Mutations in a minibinder against a Prevotella HU domain-containing protein

The target was an HU domain-containing protein from an unclassified Prevotella, and the sequence may cover just one domain of it.

Target sequence: MIYYQIYQSQLKDSPSFGKYYARVISTNTLHVEELAQHMASHSLPMQKDFIAAVINATISCIKELCLDGKRVILDDLVSFGLSIKHKMGADTADDFSVAKNVDSVVLQAIGLGSFSKAMLSQQAKLRESGSYVSPRSGNVNPDETPDSGGSGGGGDNTDEGEGGGSLI

Starting binder, 65 residues: SDLDDKLEKLAKKLQKAYDDAKKSGSSSSSSSSSSSSDDAVEAAIAAAGPALLLYFIRRLREDDG

Predicted structure:
Amino acid sequence: MIYYQIYQSQLKDSPSFGKYYARVISTNTLHVEELAQHMASHSLPMQKDFIAAVINATISCIKELCLDGKRVILDDLVSFGLSIKHKMGADTADDFSVAKNVDSVVLQAIGLGSFSKAMLSQQAKLRESGSYVSPRSGNVNPDETPDSGGSGGGGDNTDEGEGGGSLI
Amino acid sequence: SDLDDKLEKLAKKLQKAYDDAKKSGSSSSSSSSSSSSDDAVEAAIAAAGPALLLYFIRRLREDDG
Repeated sequence: MIYYQIYQSQLKDSPSFGKYYARVISTNTLHVEELAQHMASHSLPMQKDFIAAVINATISCIKELCLDGKRVILDDLVSFGLSIKHKMGADTADDFSVAKNVDSVVLQAIGLGSFSKAMLSQQAKLRESGSYVSPRSGNVNPDETPDSGGSGGGGDNTDEGEGGGSLI
Repeated sequence: SDLDDKLEKLAKKLQKAYDDAKKSGSSSSSSSSSSSSDDAVEAAIAAAGPALLLYFIRRLREDDG
């Protein structure tokens, strides 16, 4: 079961202003140690410390290979690669330089197979959380609304939330 | 398959080697004679890690599903 909270868009310069959207909430955040403990509690005959060592080694290898210009694919899970975020475009190809035009290198992670958007959307069960202050008519706390909107989704989720809304 | 059986045996061998290295090298003062065997175990986990992780994921999917 995936729980969501409803929020009202406060983006005054957007067509979304005043409209209501949903953000997914996580009850817990699990790190590698907790993931390894969970894996060990299943029928996997391995100790959690060893499972964690394998996961950490895999993470280090993926980073090393991506920084060596490779794309790493874990079949039926994810594709990892690096992409360029630009400060600005160059007017011509001869004017392009990393120093002028590149802002940063960012991780691209794309779900594959059973982790694709289509498969996850088919299997996911969504329910509104019963444990939050709903922004329904007449129940708006200005101090909570900006913090809940910003902290709950992170500013970037406003775009993805609107994009996710188009999938519904 | 034969690959799954080989990966299971490898995982059990590496887990035992890892546990043995932790037991002998877990003290902060063990910096001299056993460090080369610990480096070998860590290198083996790094080399086999991605394959072992994929094996773990498949094994868990079979048990859940």

All structures and changes in binding described here were predicted computationally, and none was confirmed by measurement.

Round 1 assessed E8P/A11Q/L14E/A46P, and the binder was predicted to fall far short of the reference, which was the best design so far and at this point the starting one. No reliable binding pose emerged. The binder's Ala11 had rested against the target's Met46, and its Leu14 against the target's Phe50. Polar side chains suit such greasy partners poorly, and each new proline fell within a helix that it could disrupt, so any of these mutations may have been responsible.

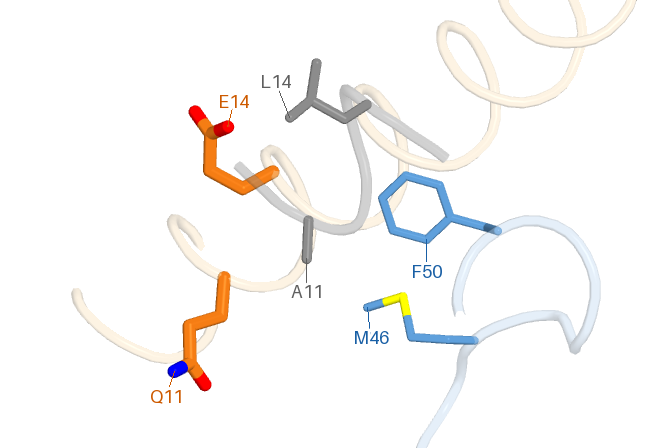
L14E and A11Q overlaid on the earlier pose near the target's Met46 and Phe50, with old side chains in gray, new ones in orange and target residues in blue. Dashes in these pictures mark polar contacts in a single prediction; a bond that most other predictions lack is treated as absent in the text.

According to the prediction, the L52M/F56Y variant of round 2 bound far worse than the reference. The model could not place it with confidence. In the binder's second helix, Leu52 had touched the target's Val54, while Phe56 had nestled among the target's Met39, Leu44, Met46, Phe50, Ile51 and Val54. Burying a tyrosine hydroxyl in this hydrophobic pocket could be costly, although the two mutations were not separated.

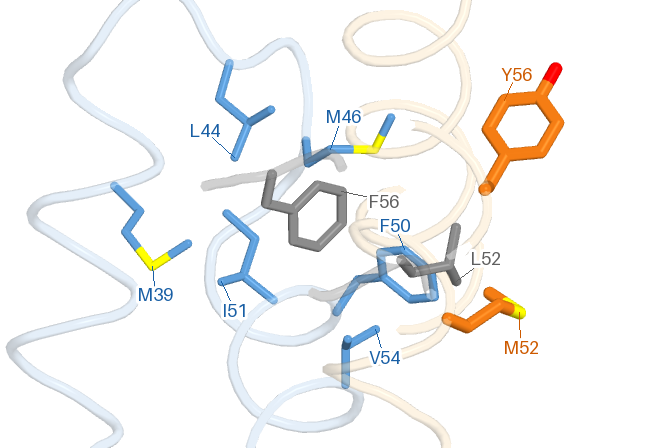
F56Y and L52M overlaid on the earlier pose, with the target's Met39, Leu44, Met46, Phe50, Ile51 and Val54.

In round 3, the binder bearing I45Q/L53I/L54M/L60R was predicted to engage the target far less tightly than the reference did. Its position was left uncertain. The binder's Ile45 had covered the target's Phe50 and Val54, its Leu53 had met Thr58, and its Leu60 had met Met39 and His42, while its Leu54 only grazed Leu74. Glutamine and arginine may have been too polar to replace hydrophobic side chains here.

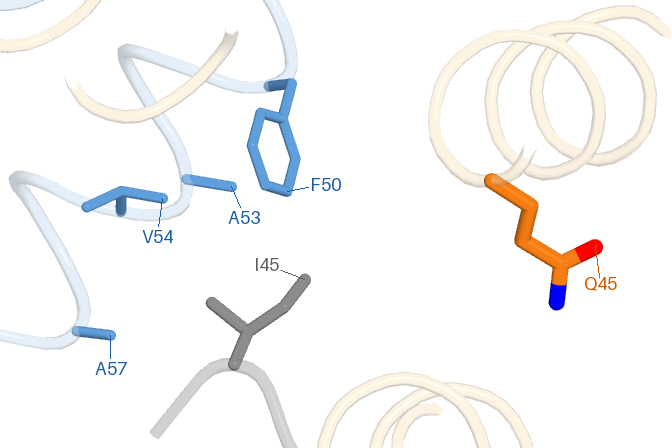
I45Q overlaid on the earlier pose, with the target's Phe50, Ala53, Val54 and Ala57.

With G49D/R61M in round 4, the complex was expected to form far less readily. No dependable pose was found. The backbone of the binder's Gly49 had hydrogen-bonded to the target's Thr58, and the binder's Arg61 had formed a salt bridge with the target's Asp76. Methionine cannot make that bridge, and aspartate may have crowded a close backbone approach.

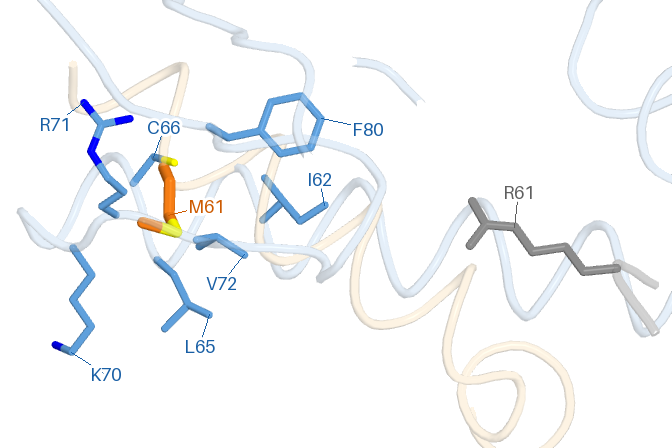
R61M overlaid on the earlier pose, with target residues including Leu65, Lys70, Arg71 and Val72.

The modelled interface after L54M, in round 5, was plausibly more stable, and this variant became the reference. The binder's Leu54 had only brushed the target's Leu74, whereas Met54 packed against both Leu74 and Asp75. The longer, more flexible side chain probably reached a surface that leucine could not, though the binder's Asp63 stopped packing against the target's Ser43. This mutation alone was therefore unlikely to explain round 3.

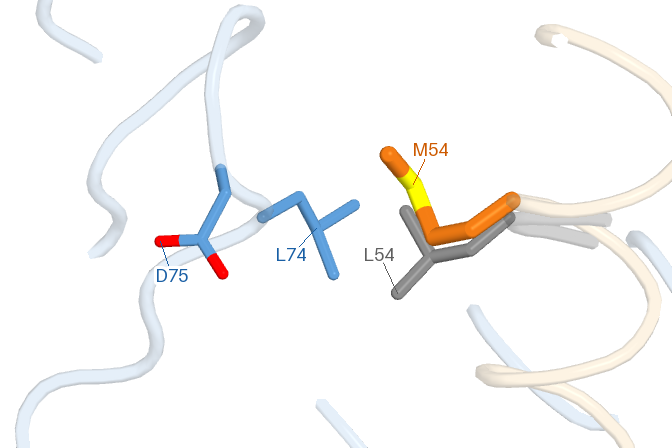
L54M beside the target's Leu74 and Asp75.

In round 6, the predicted interaction between the target and the Q15N/S24A/S28G/G49A variant suffered greatly. The binder had no well-defined placement. Its Gln15 had lain against the target's Met46, Gln47 and Phe50 and hydrogen-bonded to the Gln47 backbone, and its Gly49 had bonded to Thr58. Neither serine had made a lasting contact. The old contacts did not reveal which mutation mattered.

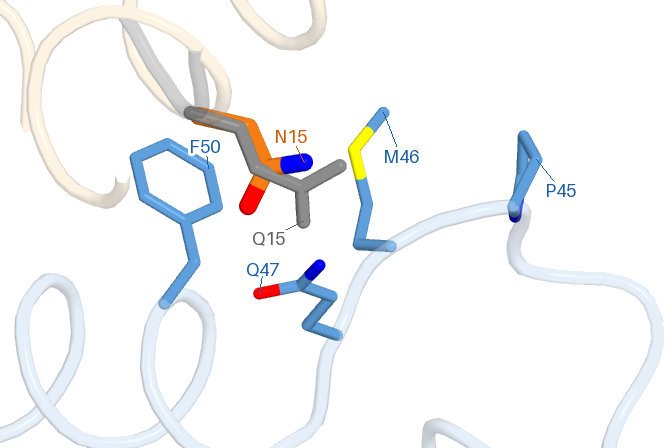
Q15N beside the target's Pro45, Met46, Gln47 and Phe50.

Round 7 assessed D19Q/S30G, and the binder outperformed the reference in the prediction, so both mutations were kept. Asp19, in the binder's first helix, had scarcely reached the target's Gln47, but Gln19 packed against it and formed a hydrogen bond. The binder's Ile45 also gained contact with the target's Ala53. Binder position 30, in a loop, stayed clear of the target. Glutamine's longer reach and the removal of a negative charge near the target's Asp49 were plausible causes, but the loop mutation could have contributed.

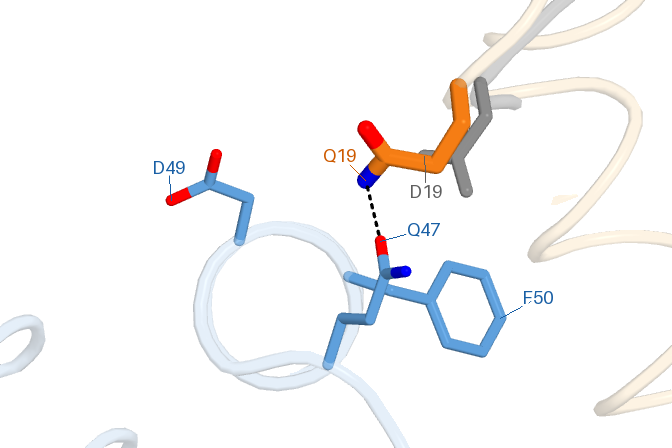
D19Q beside the target's Gln47, Asp49 and Phe50.

The prediction for round 8 had the I45A/L60F/R61E/D63N variant binding far worse than the reference. It yielded no trustworthy pose. Alanine removed most of the binder's Ile45 side chain from the target's Phe50, Ala53 and Val54, and glutamate reversed the charge that had paired with the target's Asp76. Either could have hurt, as could disturbing the binder's Leu60 beside the target's Met39 and His42, or its Asp63, which had hydrogen-bonded to Ser43.

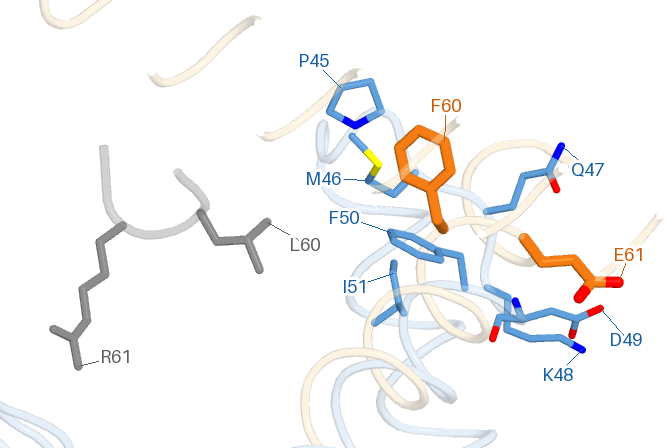
L60F and R61E overlaid on the earlier pose, with the target's Pro45 through Ile51.

The binder bearing Y18L/Q19D/G30S/R58L, in round 9, was computed to hold the target far less tightly than the reference did. The model settled on no clear arrangement. These mutations undid round 7 and removed the binder's Tyr18 ring from the target's Asp49, Phe50 and Ala53. The binder's Arg58 had made no steady contact, so the losses along the first helix offered the more direct explanation.

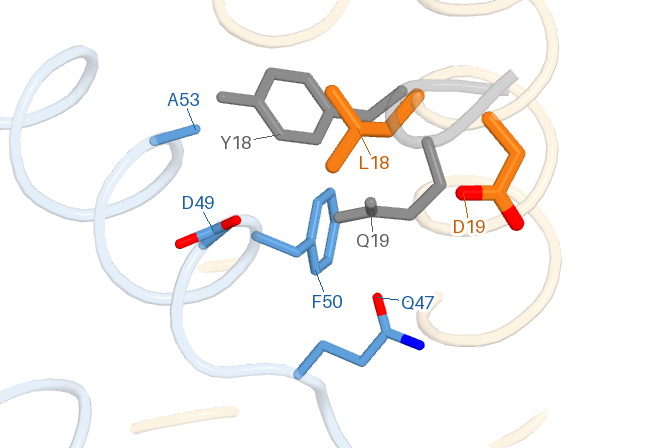
Y18L and Q19D overlaid on the earlier pose, with the target's Gln47, Asp49, Phe50 and Ala53.

With L14V in round 10, the complex was expected to form less readily. The binder's Val14 still touched the target's Phe50, as leucine had. Elsewhere, however, the binder's Ile45 lost the target's Val54, and its Arg61 lost a hydrogen bond to the Asp76 backbone. Valine is shorter and less favorable in a helix, so it may have subtly changed how the binder sat.

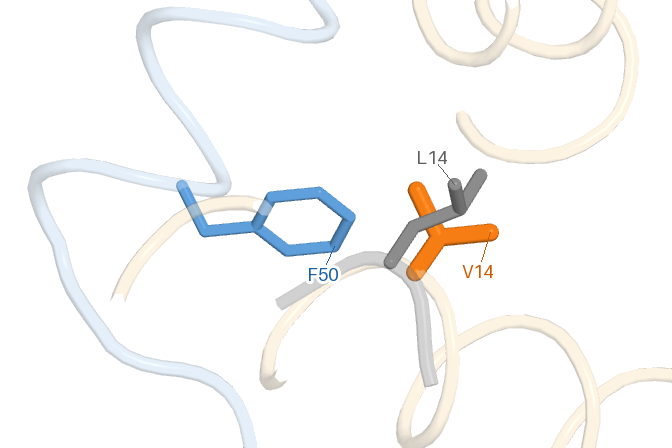
L14V beside the target's Phe50.

After K12L/Q15N in round 11, the predicted interface was plausibly more stable, and the pair was carried forward. The binder's Lys12 had hardly touched the target's Met46, while Leu12 packed against both Pro45 and Met46, a nonpolar stretch of loop well suited to leucine. The binder's Asn15 no longer packed against the target's Gln47, but kept the hydrogen bond to its backbone and the contacts with Met46 and Phe50. The new leucine packing probably helped, although it was not tested alone.

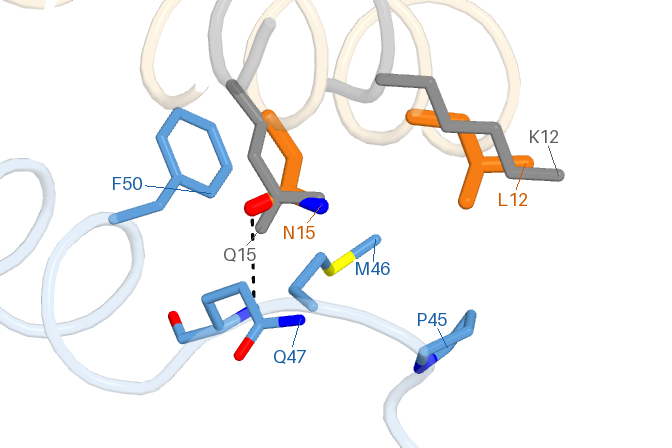
Q15N and K12L beside the target's Pro45, Met46, Gln47 and Phe50.

In round 12, the computed interaction between the target and the P50R/L52F variant suffered badly. Where the binder sat became unclear. Its Pro50 had rested on the target's Thr58 and Cys61, and its Leu52 on Val54. Both replacements were bulkier, and one was charged, so they may not have fitted against this target helix.

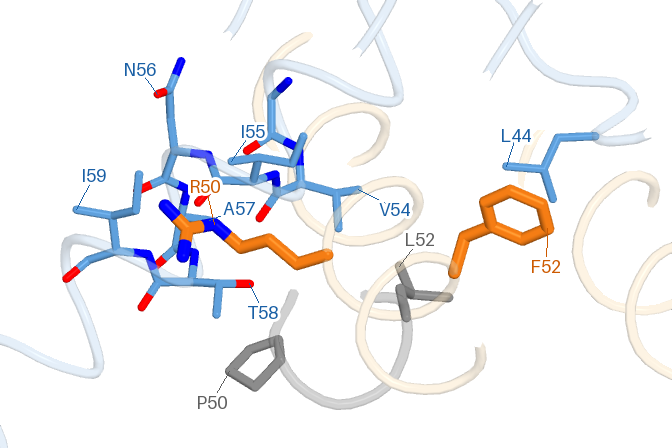
L52F and P50R overlaid on the earlier pose, with the target's Leu44 and Ala53 through Ile59.

Round 13 assessed N15W/L52M, and the binder was predicted to perform far below the reference. No convincing pose was obtained. Tryptophan may have been too large for the site where the binder's Asn15 met the target's Met46, Phe50 and Gln47 backbone. However, L52M had also appeared in round 2, so replacing the binder leucine that lay on the target's Val54 was an equally credible cause.

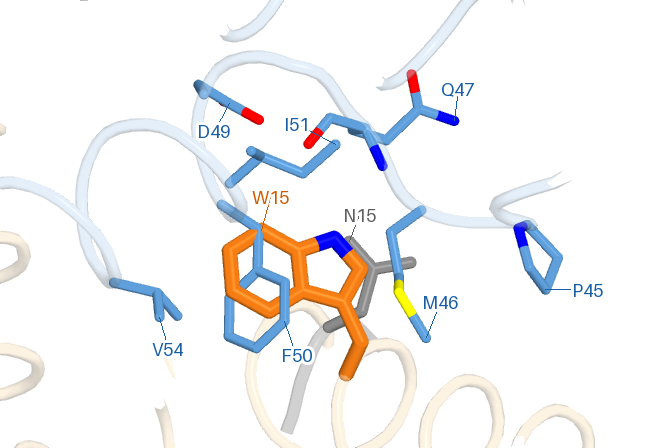
N15W overlaid on the earlier pose, with target residues including Met46, Gln47, Asp49 and Phe50.

According to the prediction, the G49A variant of round 14 bound worse than the reference. The binder's Ala49 packed against the target's Ala57 and Thr58, but the backbone hydrogen bond that glycine had made to Thr58 disappeared. The binder's Ile45 also lost the target's Ala53, and its Pro50 lost Thr58. In this setting, the added methyl group seemed to nudge the helices apart.

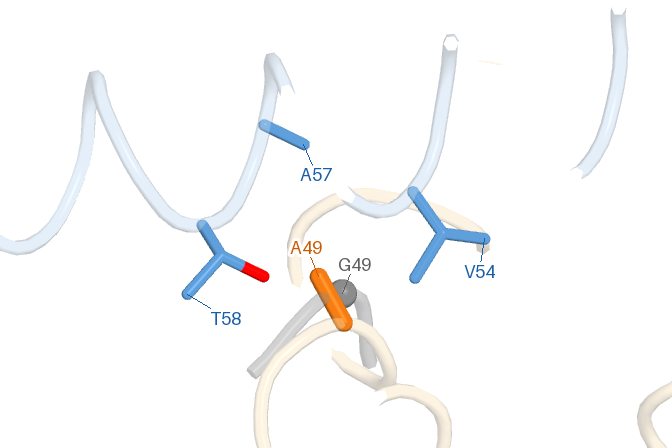
G49A beside the target's Val54, Ala57 and Thr58.

In round 15, the binder bearing S24A/D38L/G49A/L53F was predicted to engage the target more tightly than the reference did, and it took over that role. The binder's Leu53 had touched only the target's Thr58, whereas Phe53 also reached the hydrophobic Ile55 and Leu74. This time the binder's Ala49 kept the backbone hydrogen bond to Thr58 while packing against Val54 and Ala57, though its Pro50 again lost Thr58. Binder positions 24 and 38 made no lasting contact. Since G49A alone had been unfavorable, the larger aromatic side chain was the likeliest source of the gain, but no variant isolated it.

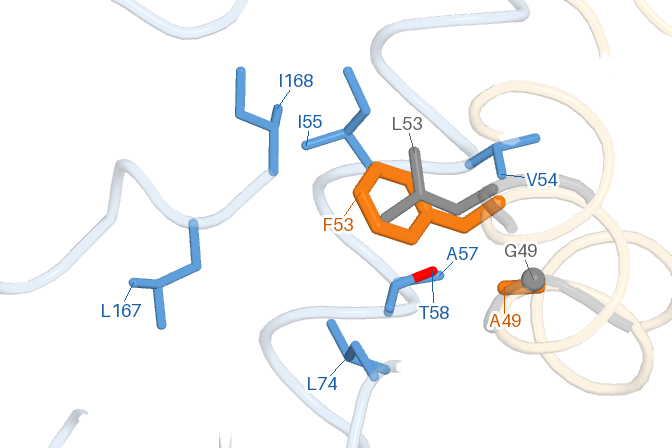
L53F and G49A with target residues including Val54, Ile55, Ala57, Thr58 and Leu74.

With Y18L/Q19D/A49G/M54L in round 16, the complex was expected to form less readily. The binder's Leu18 kept the target's Phe50 but lost tyrosine's contacts with Asp49 and Ala53. Its Asp19 lacked glutamine's hydrogen bonds to the target's Gln47 and Asp49, its Gly49 retained only the bond to Thr58, and its Leu54 again just grazed Leu74. Smaller side chains thus thinned the interface on both helices, which apparently outweighed gains elsewhere, such as the binder's Ala11 reaching the target's Phe50.

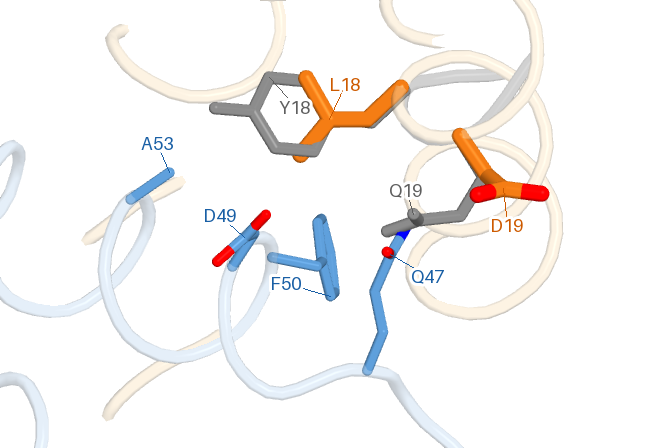
Y18L and Q19D beside the target's Gln47, Asp49, Phe50 and Ala53.

The modelled interface after N15D/A49G, in round 17, was plausibly about as stable as before, and the reference was unchanged. The binder's Asp15 preserved asparagine's contacts and added packing on the target's Gln47, but brought a like charge close to the target's Asp49. The binder's Gly49 gave up packing on Val54 and Ala57, its Pro50 regained Thr58, and its Asp63 lost the hydrogen bond to Ser43. These gains and losses may have cancelled out.

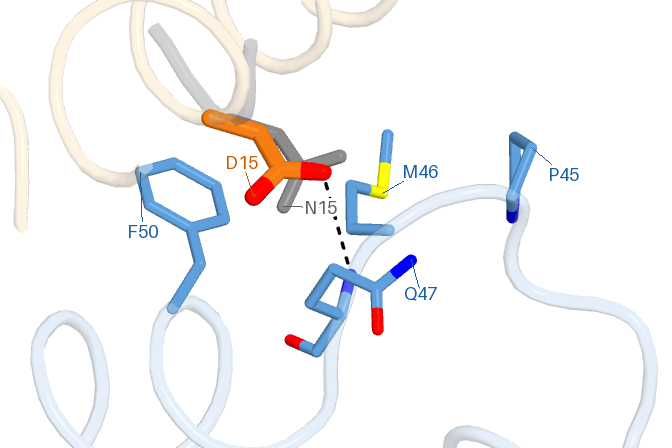
N15D beside the target's Pro45, Met46, Gln47 and Phe50.

In round 18, the predicted interaction between the target and the N15Y/Y18W/Q19Y/R59G variant suffered greatly. The binder's Tyr15 maintained asparagine's contacts, but its Trp18 lost the target's Ala53, its Tyr19 lost the hydrogen bonds to Gln47 and Asp49, and its Leu12 came away from Pro45. The binder's Arg59 had packed on the target's Leu44 and bonded to the Ser43 backbone, and glycine did neither. Larger rings evidently did not make up for the missing polar contacts, and a glycine may also have loosened the second helix.

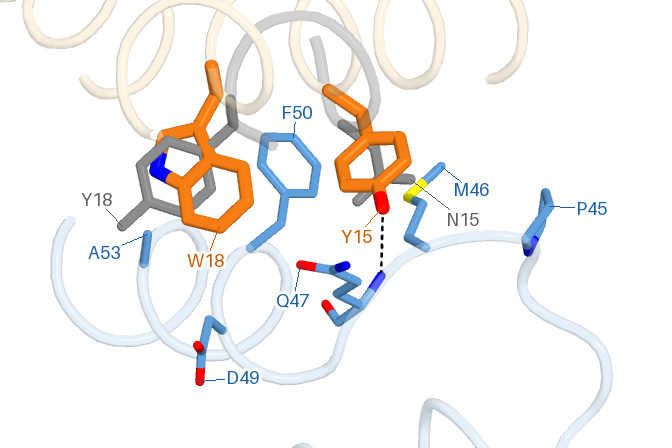
N15Y and Y18W with target residues including Met46, Gln47, Asp49, Phe50 and Ala53.

Round 19 assessed D39R, and the binder was predicted to perform much like the reference, so the mutation was not kept. Neither aspartate nor arginine at binder position 39 made a steady contact with the target, which probably explained why reversing the charge mattered so little.

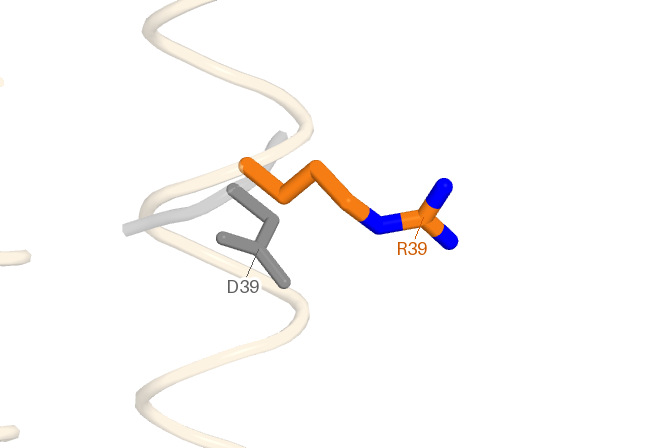
D39R, with no target residue close enough to be drawn.

The best design overall came from round 15 and carried K12L/Q15N/D19Q/S24A/S30G/D38L/G49A/L53F/L54M. It was predicted to bind far better than the starting design, with a confidently modelled interface.

Final sequence: SDLDDKLEKLALKLNKAYQDAKKAGSSSSGSSSSSSSLDAVEAAIAAAAPALFMYFIRRLREDDG

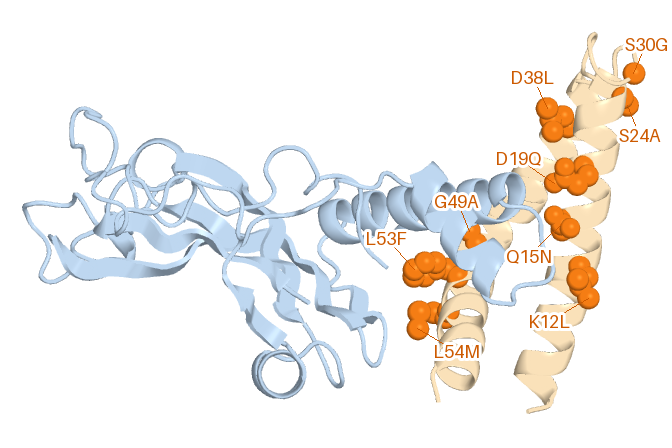
The whole final complex, with the target in pale blue, the binder in pale orange and the side chains that differ from the start as orange spheres.

The predictions favored a binder that covered the target's hydrophobic surface with two helices. On the second helix, Phe56 filled the pocket formed by the target's Met39, Leu44, Met46, Phe50, Ile51 and Val54, supported by the binder's Ile45, Leu52 and Leu60. An aromatic residue at binder position 53 and methionine at 54 extended the coverage to the target's Leu74. Binder position 49 suited a small residue that preserved the backbone hydrogen bond to the target's Thr58, with the choice of glycine or alanine depending on context. On the first helix, the binder's Leu12, Leu14 and Tyr18 covered the target's Pro45, Met46 and Phe50.

Around this core, the predictions favored polar binder side chains: a compact one at position 15 for the target's Gln47 backbone, glutamine at 19 for Gln47 and Asp49, Lys22 for Asp49, Arg59 for the Ser43 backbone and Arg61 for Asp76. They disfavored shortening the binder's Leu14, and disfavored variants that put polar groups into the hydrophobic core, added prolines to helices, crowded positions 15, 50 or 52, or removed the positive charge at 61. Apart from the Leu14 result, these warnings came from combined mutations and were less certain for any single position.